A binder for this site on Bilophila lysozyme has to suit two kinds of chemistry at once. The target's helices expose nonpolar side chains, while acidic and basic residues lie close by, and covering a charged group costs energy unless a new partner stands in for the water it loses.

The target sequence is: MIRTEWEGFSPTPYLCPAGYWTIGYGHLCDKDHSPITREQGGRYLAEDLLDALRDVERLAPNLKDEPDHRAIACASWIMNLGKGNFASSTMLKRIREGKWEAAAKEMKRWDKVTVGGKKKPFRALTRRRLTEAHLFLTGEVKTFL

The starting design is a 76-residue minibinder: MFSERAVSIFRRVASAVGEAAVEAESGKKSRFRGSFPASPEERLIARAAYFMLRGRFASASASDDKGFVRFEIVFD

The predicted pose of the binder on its target:
């Protein structure tokens, strides 16, 4: 579930570019999910925001002993790239080892899209990863241009 | 468990998204602004939470306004 730009609202299930069924404002769903309103799409997104924190707590429990910004940066990453990618990542291994700078390096590597069978950096993803890595290390939300 | 402060702010942000979605359903507006009082630590958490929403809306952001977080969500 990799998002490079805003895709708009969908009242019915559709396949995202990564091959997952999604609905509303990017909520994962079953192929046969009933149609929804914008109001329900917003409620799903609110739930997804909170679920991202819960995913970090479950997968990286040692972050409870760290400043909140480390976990929040991971939650931001999960909302963009998916918990499956997080769970299997070298980034998570480094987090569990307490290797913060190495984890931030791994976090930044996830800035590519597949075009014509080749992985290429995409500026919007690179900027988002930079903000997330900076937040993870320093506790500051910094916009990169 | 994250700090109660972080969870509380995420719930506040989630509530704001839900309220904005109700108004967006009416079809009258797609831009929603608001603010809430927050400590310096809470304002950082809020800015990060609204940053997390980028890519799910046309835009989402938050900024500090002496003692408050000001936010904006654009649905379309």
């Amino acid at each position: 579930m990799i998002r490079t730009e805003w895709e708009g609202f969908s009242p019915t299930p559709y396949l995202c570019p990564a091959g997952y069924w999604t609905i509303g404002y990017g909520h994962l769903c079953d192929k046969d999910h009933s149609p929804i309103t914008r109001e329900q799409g917003g409620r799903y997104l609110a739930e997804d925001l909170l679920d991202a924190l819960r995913d970090v707590e479950r997968l990286a429990p040692n972050l409870k002993d760290e400043p909140d910004h480390r976990a929040i940066a991971c939650a931001s990453w999960i909302m963009n790239l998916g918990k499956g990618n997080f769970a299997s990542s070298t980034m998570l291994k480094r987090i569990r080892e307490g290797k913060w700078e190495a984890a931030a390096k791994e976090m930044k590597r996830w800035d590519k899209v597949t075009v014509g069978g080749k992985k290429k950096p995409f500026r919007a993803l690179t900027r988002r990863r930079l903000t997330e890595a900076h937040l993870f290390l320093t506790g500051e939300v910094k916009t990169f241009l | 468990m994250f700090s109660e402060r972080a969870v509380s702010i995420f719930r506040r942000v989630a509530s704001a998204v839900g309220e904005a979605a109700v108004e967006a359903e009416s079809g009258k507006k797609s831009r929603f602004r608001g603010s809430f009082p927050a400590s310096p630590e809470e304002r950082l958490i809020a800015r990060a939470a609204y940053f997390m929403l980028r890519g799910r809306f046309a835009s989402a952001s938050a900024s500090d306004d002496k003692g408050f977080v000001r936010f904006e969500i654009v649905f379309d």

The binder meets the target mainly through two helices and nearby loops. Each mutant is compared with the template, the best design up to that point. All structures and binding effects here are computed, not measured.

The replacement A14L makes predicted binding far weaker. In the binder's first helix, A14 rests against target A46 and L50, whereas the leucine mutant cannot be placed reliably on the target. A likely reason is that the helices approach too closely for a larger side chain.

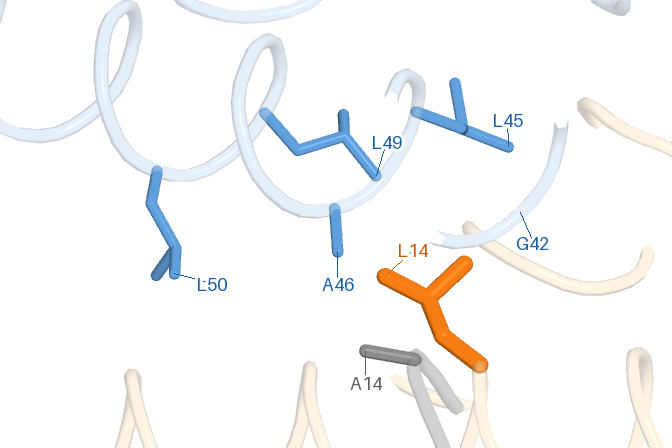
A14L is shown near target A46, L49 and L50, with the old side chain gray, the new one orange and target residues blue. In every panel, a dashed line is a polar contact in that particular model; only those that persist from model to model count as bonds in the text.

With M52F, predicted affinity is much lower. M52, in the second helix, lies among target L49, A75, S76 and M79, and its backbone hydrogen-bonds to target R128. The mutant has no dependable pose, suggesting that a rigid ring cannot follow the space that flexible methionine fills.

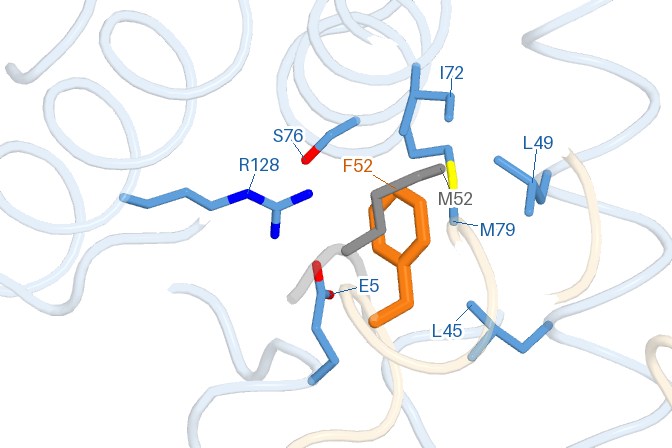
M52F is shown among target L49, S76, M79 and R128.

G18A is expected to help, and this mutant becomes the template. Neither residue makes steady contact with the target, although neighboring binder V17 now reaches target L45. Alanine favors a helix more than glycine does, so the benefit may come from steadying the first helix.

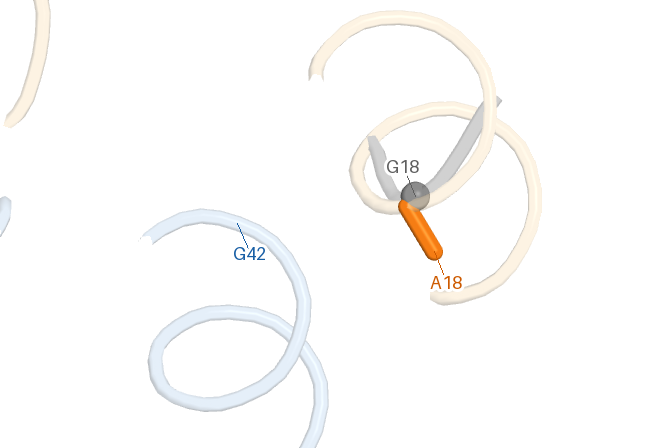
G18A is shown beside target G42.

Predicted affinity is higher with L44K, which is also carried forward. The leucine lies against target G139, while the lysine forms a salt bridge with target E140. Binder R47 pairs with that glutamate too, and binder V17 and A48 gain contacts with target A46 and L135, respectively. A positive side chain appears to suit this acidic loop.

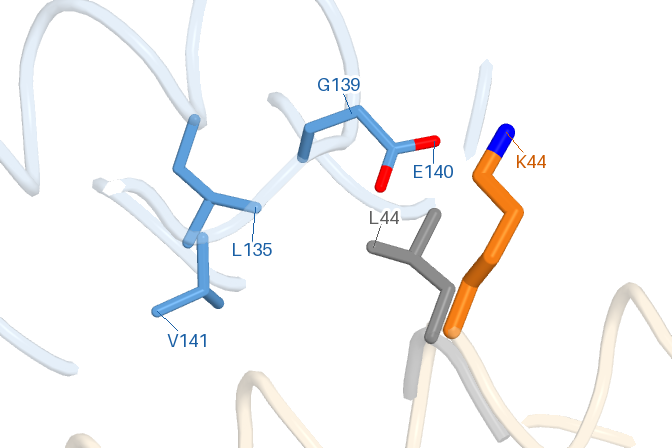
L44K is shown with target L135, G139, E140 and V141.

The mutant combining F2A and F57M is superior by the score and becomes the template. Binder A2 keeps the contact with target L53, gives up target V56 and A71, and hydrogen-bonds through its backbone to target E57. Binder F57 lies against target Y25 and L45, whereas M57 only grazes target W6 and L45. Binder R56 gains packing against target M79. Shedding aromatic contacts does not obviously explain the gain, and neither replacement can be credited alone.

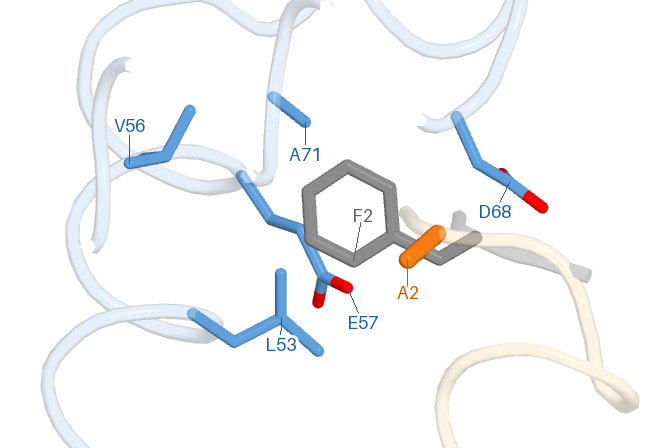
F2A is shown near target L53, V56, E57 and A71.

Together, I45S and R56Y are expected to hurt badly. Binder position 45 trades nonpolar contact with target I72 for a hydrogen bond to target D68. Binder R56 forms a salt bridge with target D48 and hydrogen-bonds to the backbone of target Y25 and M79; tyrosine still packs there and bonds to target R128, but loses those polar links. Either loss could be responsible.

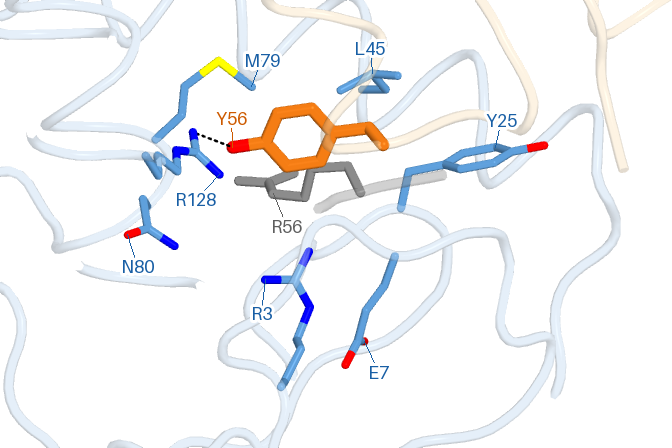
R56Y is shown among target Y25, L45, M79 and R128.

Predicted binding is far weaker when A21D accompanies D76Y. Binder A21 sits against target E39 and G42, while the aspartate contacts target R38 and hydrogen-bonds to target Y25. Binder Y76 touches target W6 and E7 but has only a backbone hydrogen bond to target R38 in place of a salt bridge. The lost ion pair may matter, as may a new acid near target E39.

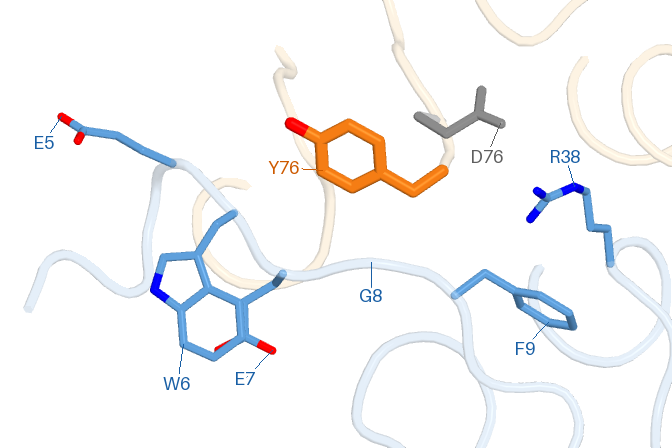
D76Y is shown with target W6, E7 and R38.

The pair A14I and R54E is markedly inferior by the score. Isoleucine retains the contacts with target A46 and L50, but binder V13 and V17 lose theirs with target L49 and L45, consistent with crowding at position 14. Binder E54 also lacks the backbone hydrogen bond that R54 makes to target R128, so the cause remains ambiguous.

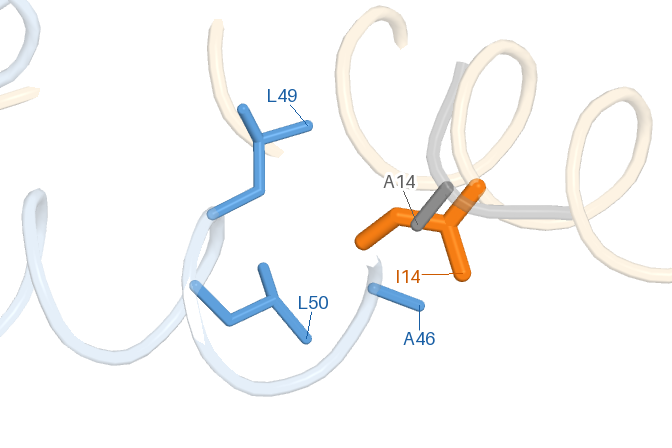
A14I is shown against target A46, L49 and L50.

M1L leaves predicted affinity about the same, and the template stays. Methionine and leucine both lean on target E57, so these similarly sized nonpolar residues seem interchangeable at the binder's tip.

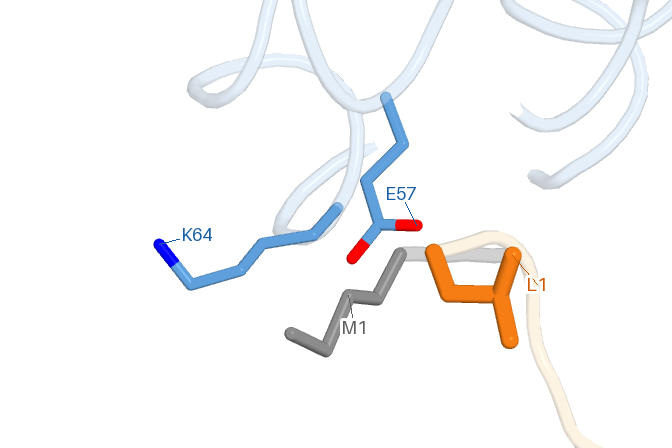
M1L is shown near target E57 and K64.

With M1E, predicted binding is essentially unchanged, and methionine is retained. Glutamate has no steady partner on the target, which suggests that the original contact with target E57 contributes little.

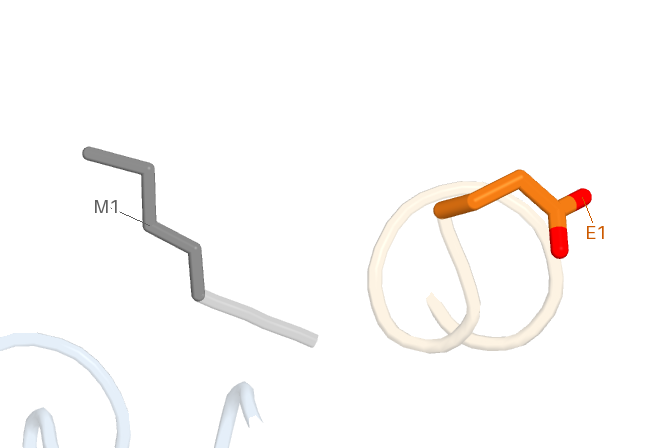
M1E is shown with the old binder laid onto the new pose and no target residue near enough to draw.

The binder replacement L53F gives far lower predicted affinity. The leucine, at the end of the second helix, meets target L45, but with phenylalanine no trustworthy complex emerges. The broad, flat ring may fit poorly in a space suited to leucine.

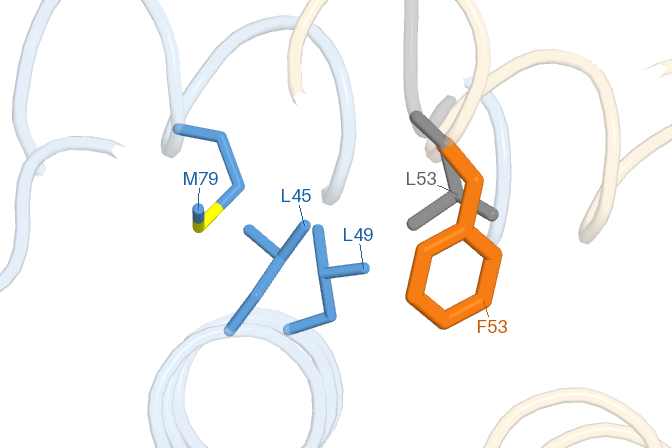
Binder L53F is shown with target L45, L49 and M79.

V7L is expected to make little difference and is not kept. Both side chains merely brush target L53 from the first helix, so the extra carbon apparently finds nothing more to cover.

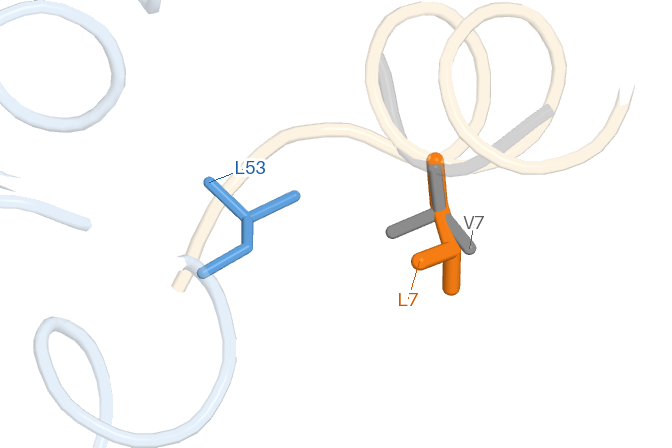
V7L is shown beside target L53.

Combining A6Y with K44H makes predicted binding much weaker. Binder A6 touches target D68, and tyrosine extends to target L53 and I72 as well, but binder S3 loses its backbone hydrogen bond to that aspartate. Histidine at binder position 44, shorter than lysine and mostly uncharged, gives up the salt bridge with target E140. The added packing seems not to repay these losses, though the two replacements cannot be separated.

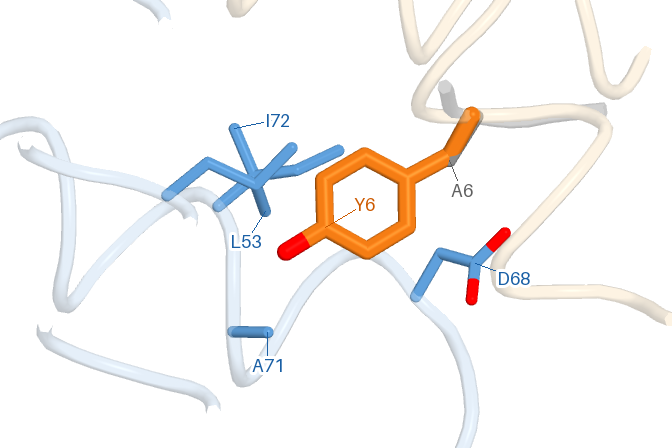
A6Y is shown among target L53, D68, A71 and I72.

The mutant carrying V17E and E25Q is far inferior by the score. In the template, binder V17 covers target G42 and L45, and binder E25 hydrogen-bonds to the backbone of target R38 and E39. The mutant's placement is too uncertain to read contacts from. Burying a charge at position 17 could be costly, as could removing one that suits the start of a target helix.

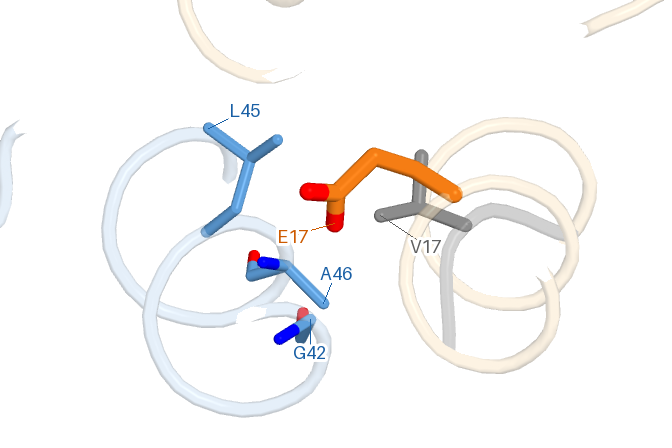
V17E is shown near target G42, L45 and A46, with the mutant laid onto the template's pose.

S3R is expected to hurt greatly. Binder S3 hydrogen-bonds to target D68 through both side chain and backbone. Arginine instead pairs with target D51, and the binder shifts. The new salt bridge apparently cannot make up for disturbing an arrangement that the small serine supports.

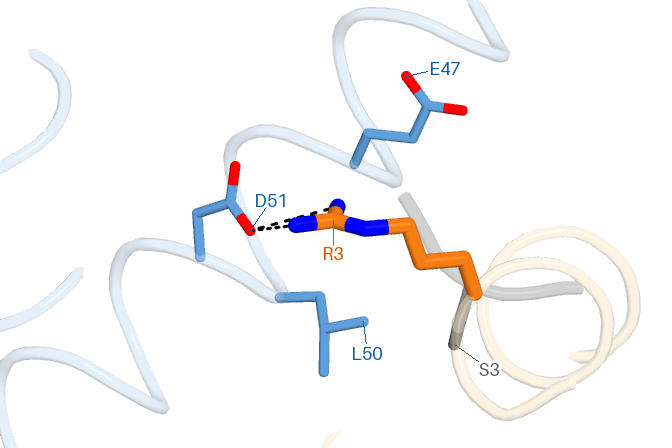
S3R is shown near target E47, L50 and D51, with the old binder laid onto the new pose.

Predicted affinity is far lower for A21H with R56T. Binder H21 keeps alanine's contact with target G42, exchanges target E39 for R38, and hydrogen-bonds to target Y25. Binder T56 touches only target L45, losing arginine's salt bridge and hydrogen bonds. This again points to R56 as important, although no mutant changes it alone.

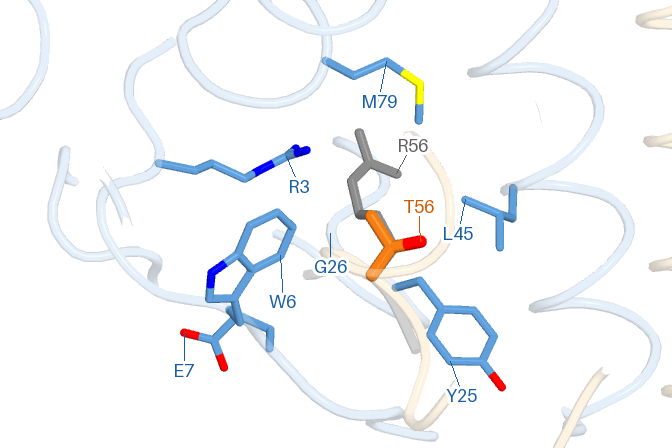
R56T is shown with target Y25, G26, L45 and M79.

L53R in the binder leaves predicted binding much weaker. Leucine's contact with target L45 gives way to packing and a hydrogen bond with target Y25, in a different pose. Taken with the phenylalanine result, this suggests that the position needs both moderate size and nonpolar character.

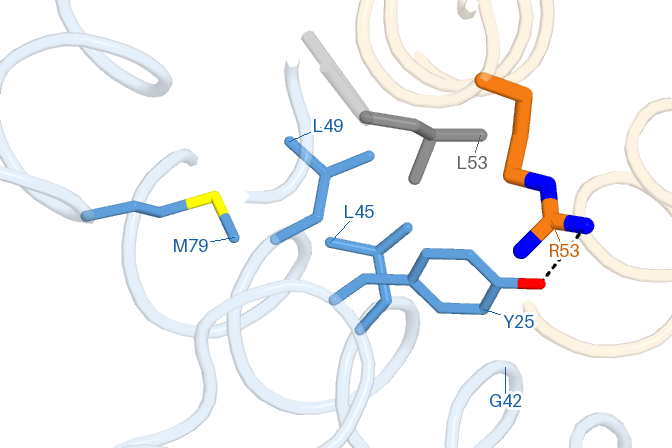
Binder L53R is shown among target Y25, L45, L49 and M79.

A18Y together with F51L is inferior by the score. Binder A18 scarcely reaches target G42, while tyrosine hydrogen-bonds to target E39 and R43. Binder F51 spans target R128, T131 and V141, of which leucine keeps only T131, and binder R47 loses its salt bridge with target E140. Reduced coverage by the second helix, or added bulk on the first, may outweigh the new bonds.

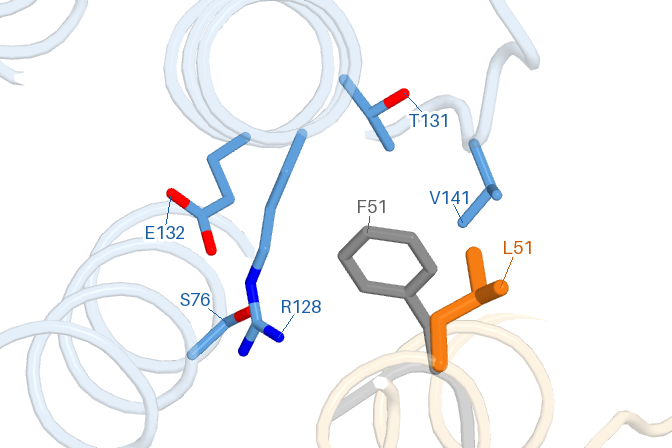
F51L is shown near target R128, T131 and V141.

The best design overall carries F2A, G18A, L44K and F57M, and its predicted binding is far stronger than that of the start.

Its sequence is: MASERAVSIFRRVASAVAEAAVEAESGKKSRFRGSFPASPEERKIARAAYFMLRGRMASASASDDKGFVRFEIVFD

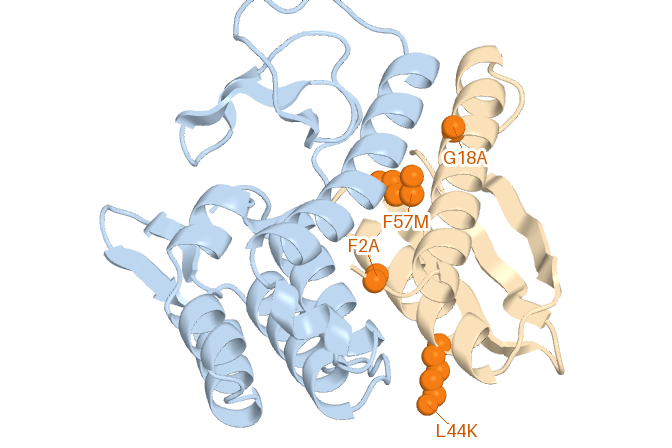
The final complex is shown with the target pale blue, the binder pale orange and the side chains that differ from the start as orange spheres.

The predictions favor a closely fitted nonpolar center. In the confidently modelled final complex, binder F10, V13, A14 and V17 line the target helix running through L45, L49 and L53, while binder I45, F51, M52 and L53 add packing from the second helix. The preferred binder residues are small alanine at 14, flexible methionine at 52 and leucine at 53, with helix-forming alanine at 18. Alanine at 2 and methionine at 57 are favored as a pair, and positions 1 and 7 tolerate the replacements tried.

Around that center, the predictions favor matched polar partners: binder S3 for target D68, and binder K44 and R47 for target E140. Binder R56 with target D48, binder D76 with target R38, and binder E25 against the target backbone also look worth preserving, though the evidence comes from double mutants. What the predictions argue against is extra bulk or charge in the tightly packed center, and new contacts gained at the expense of these polar pairings.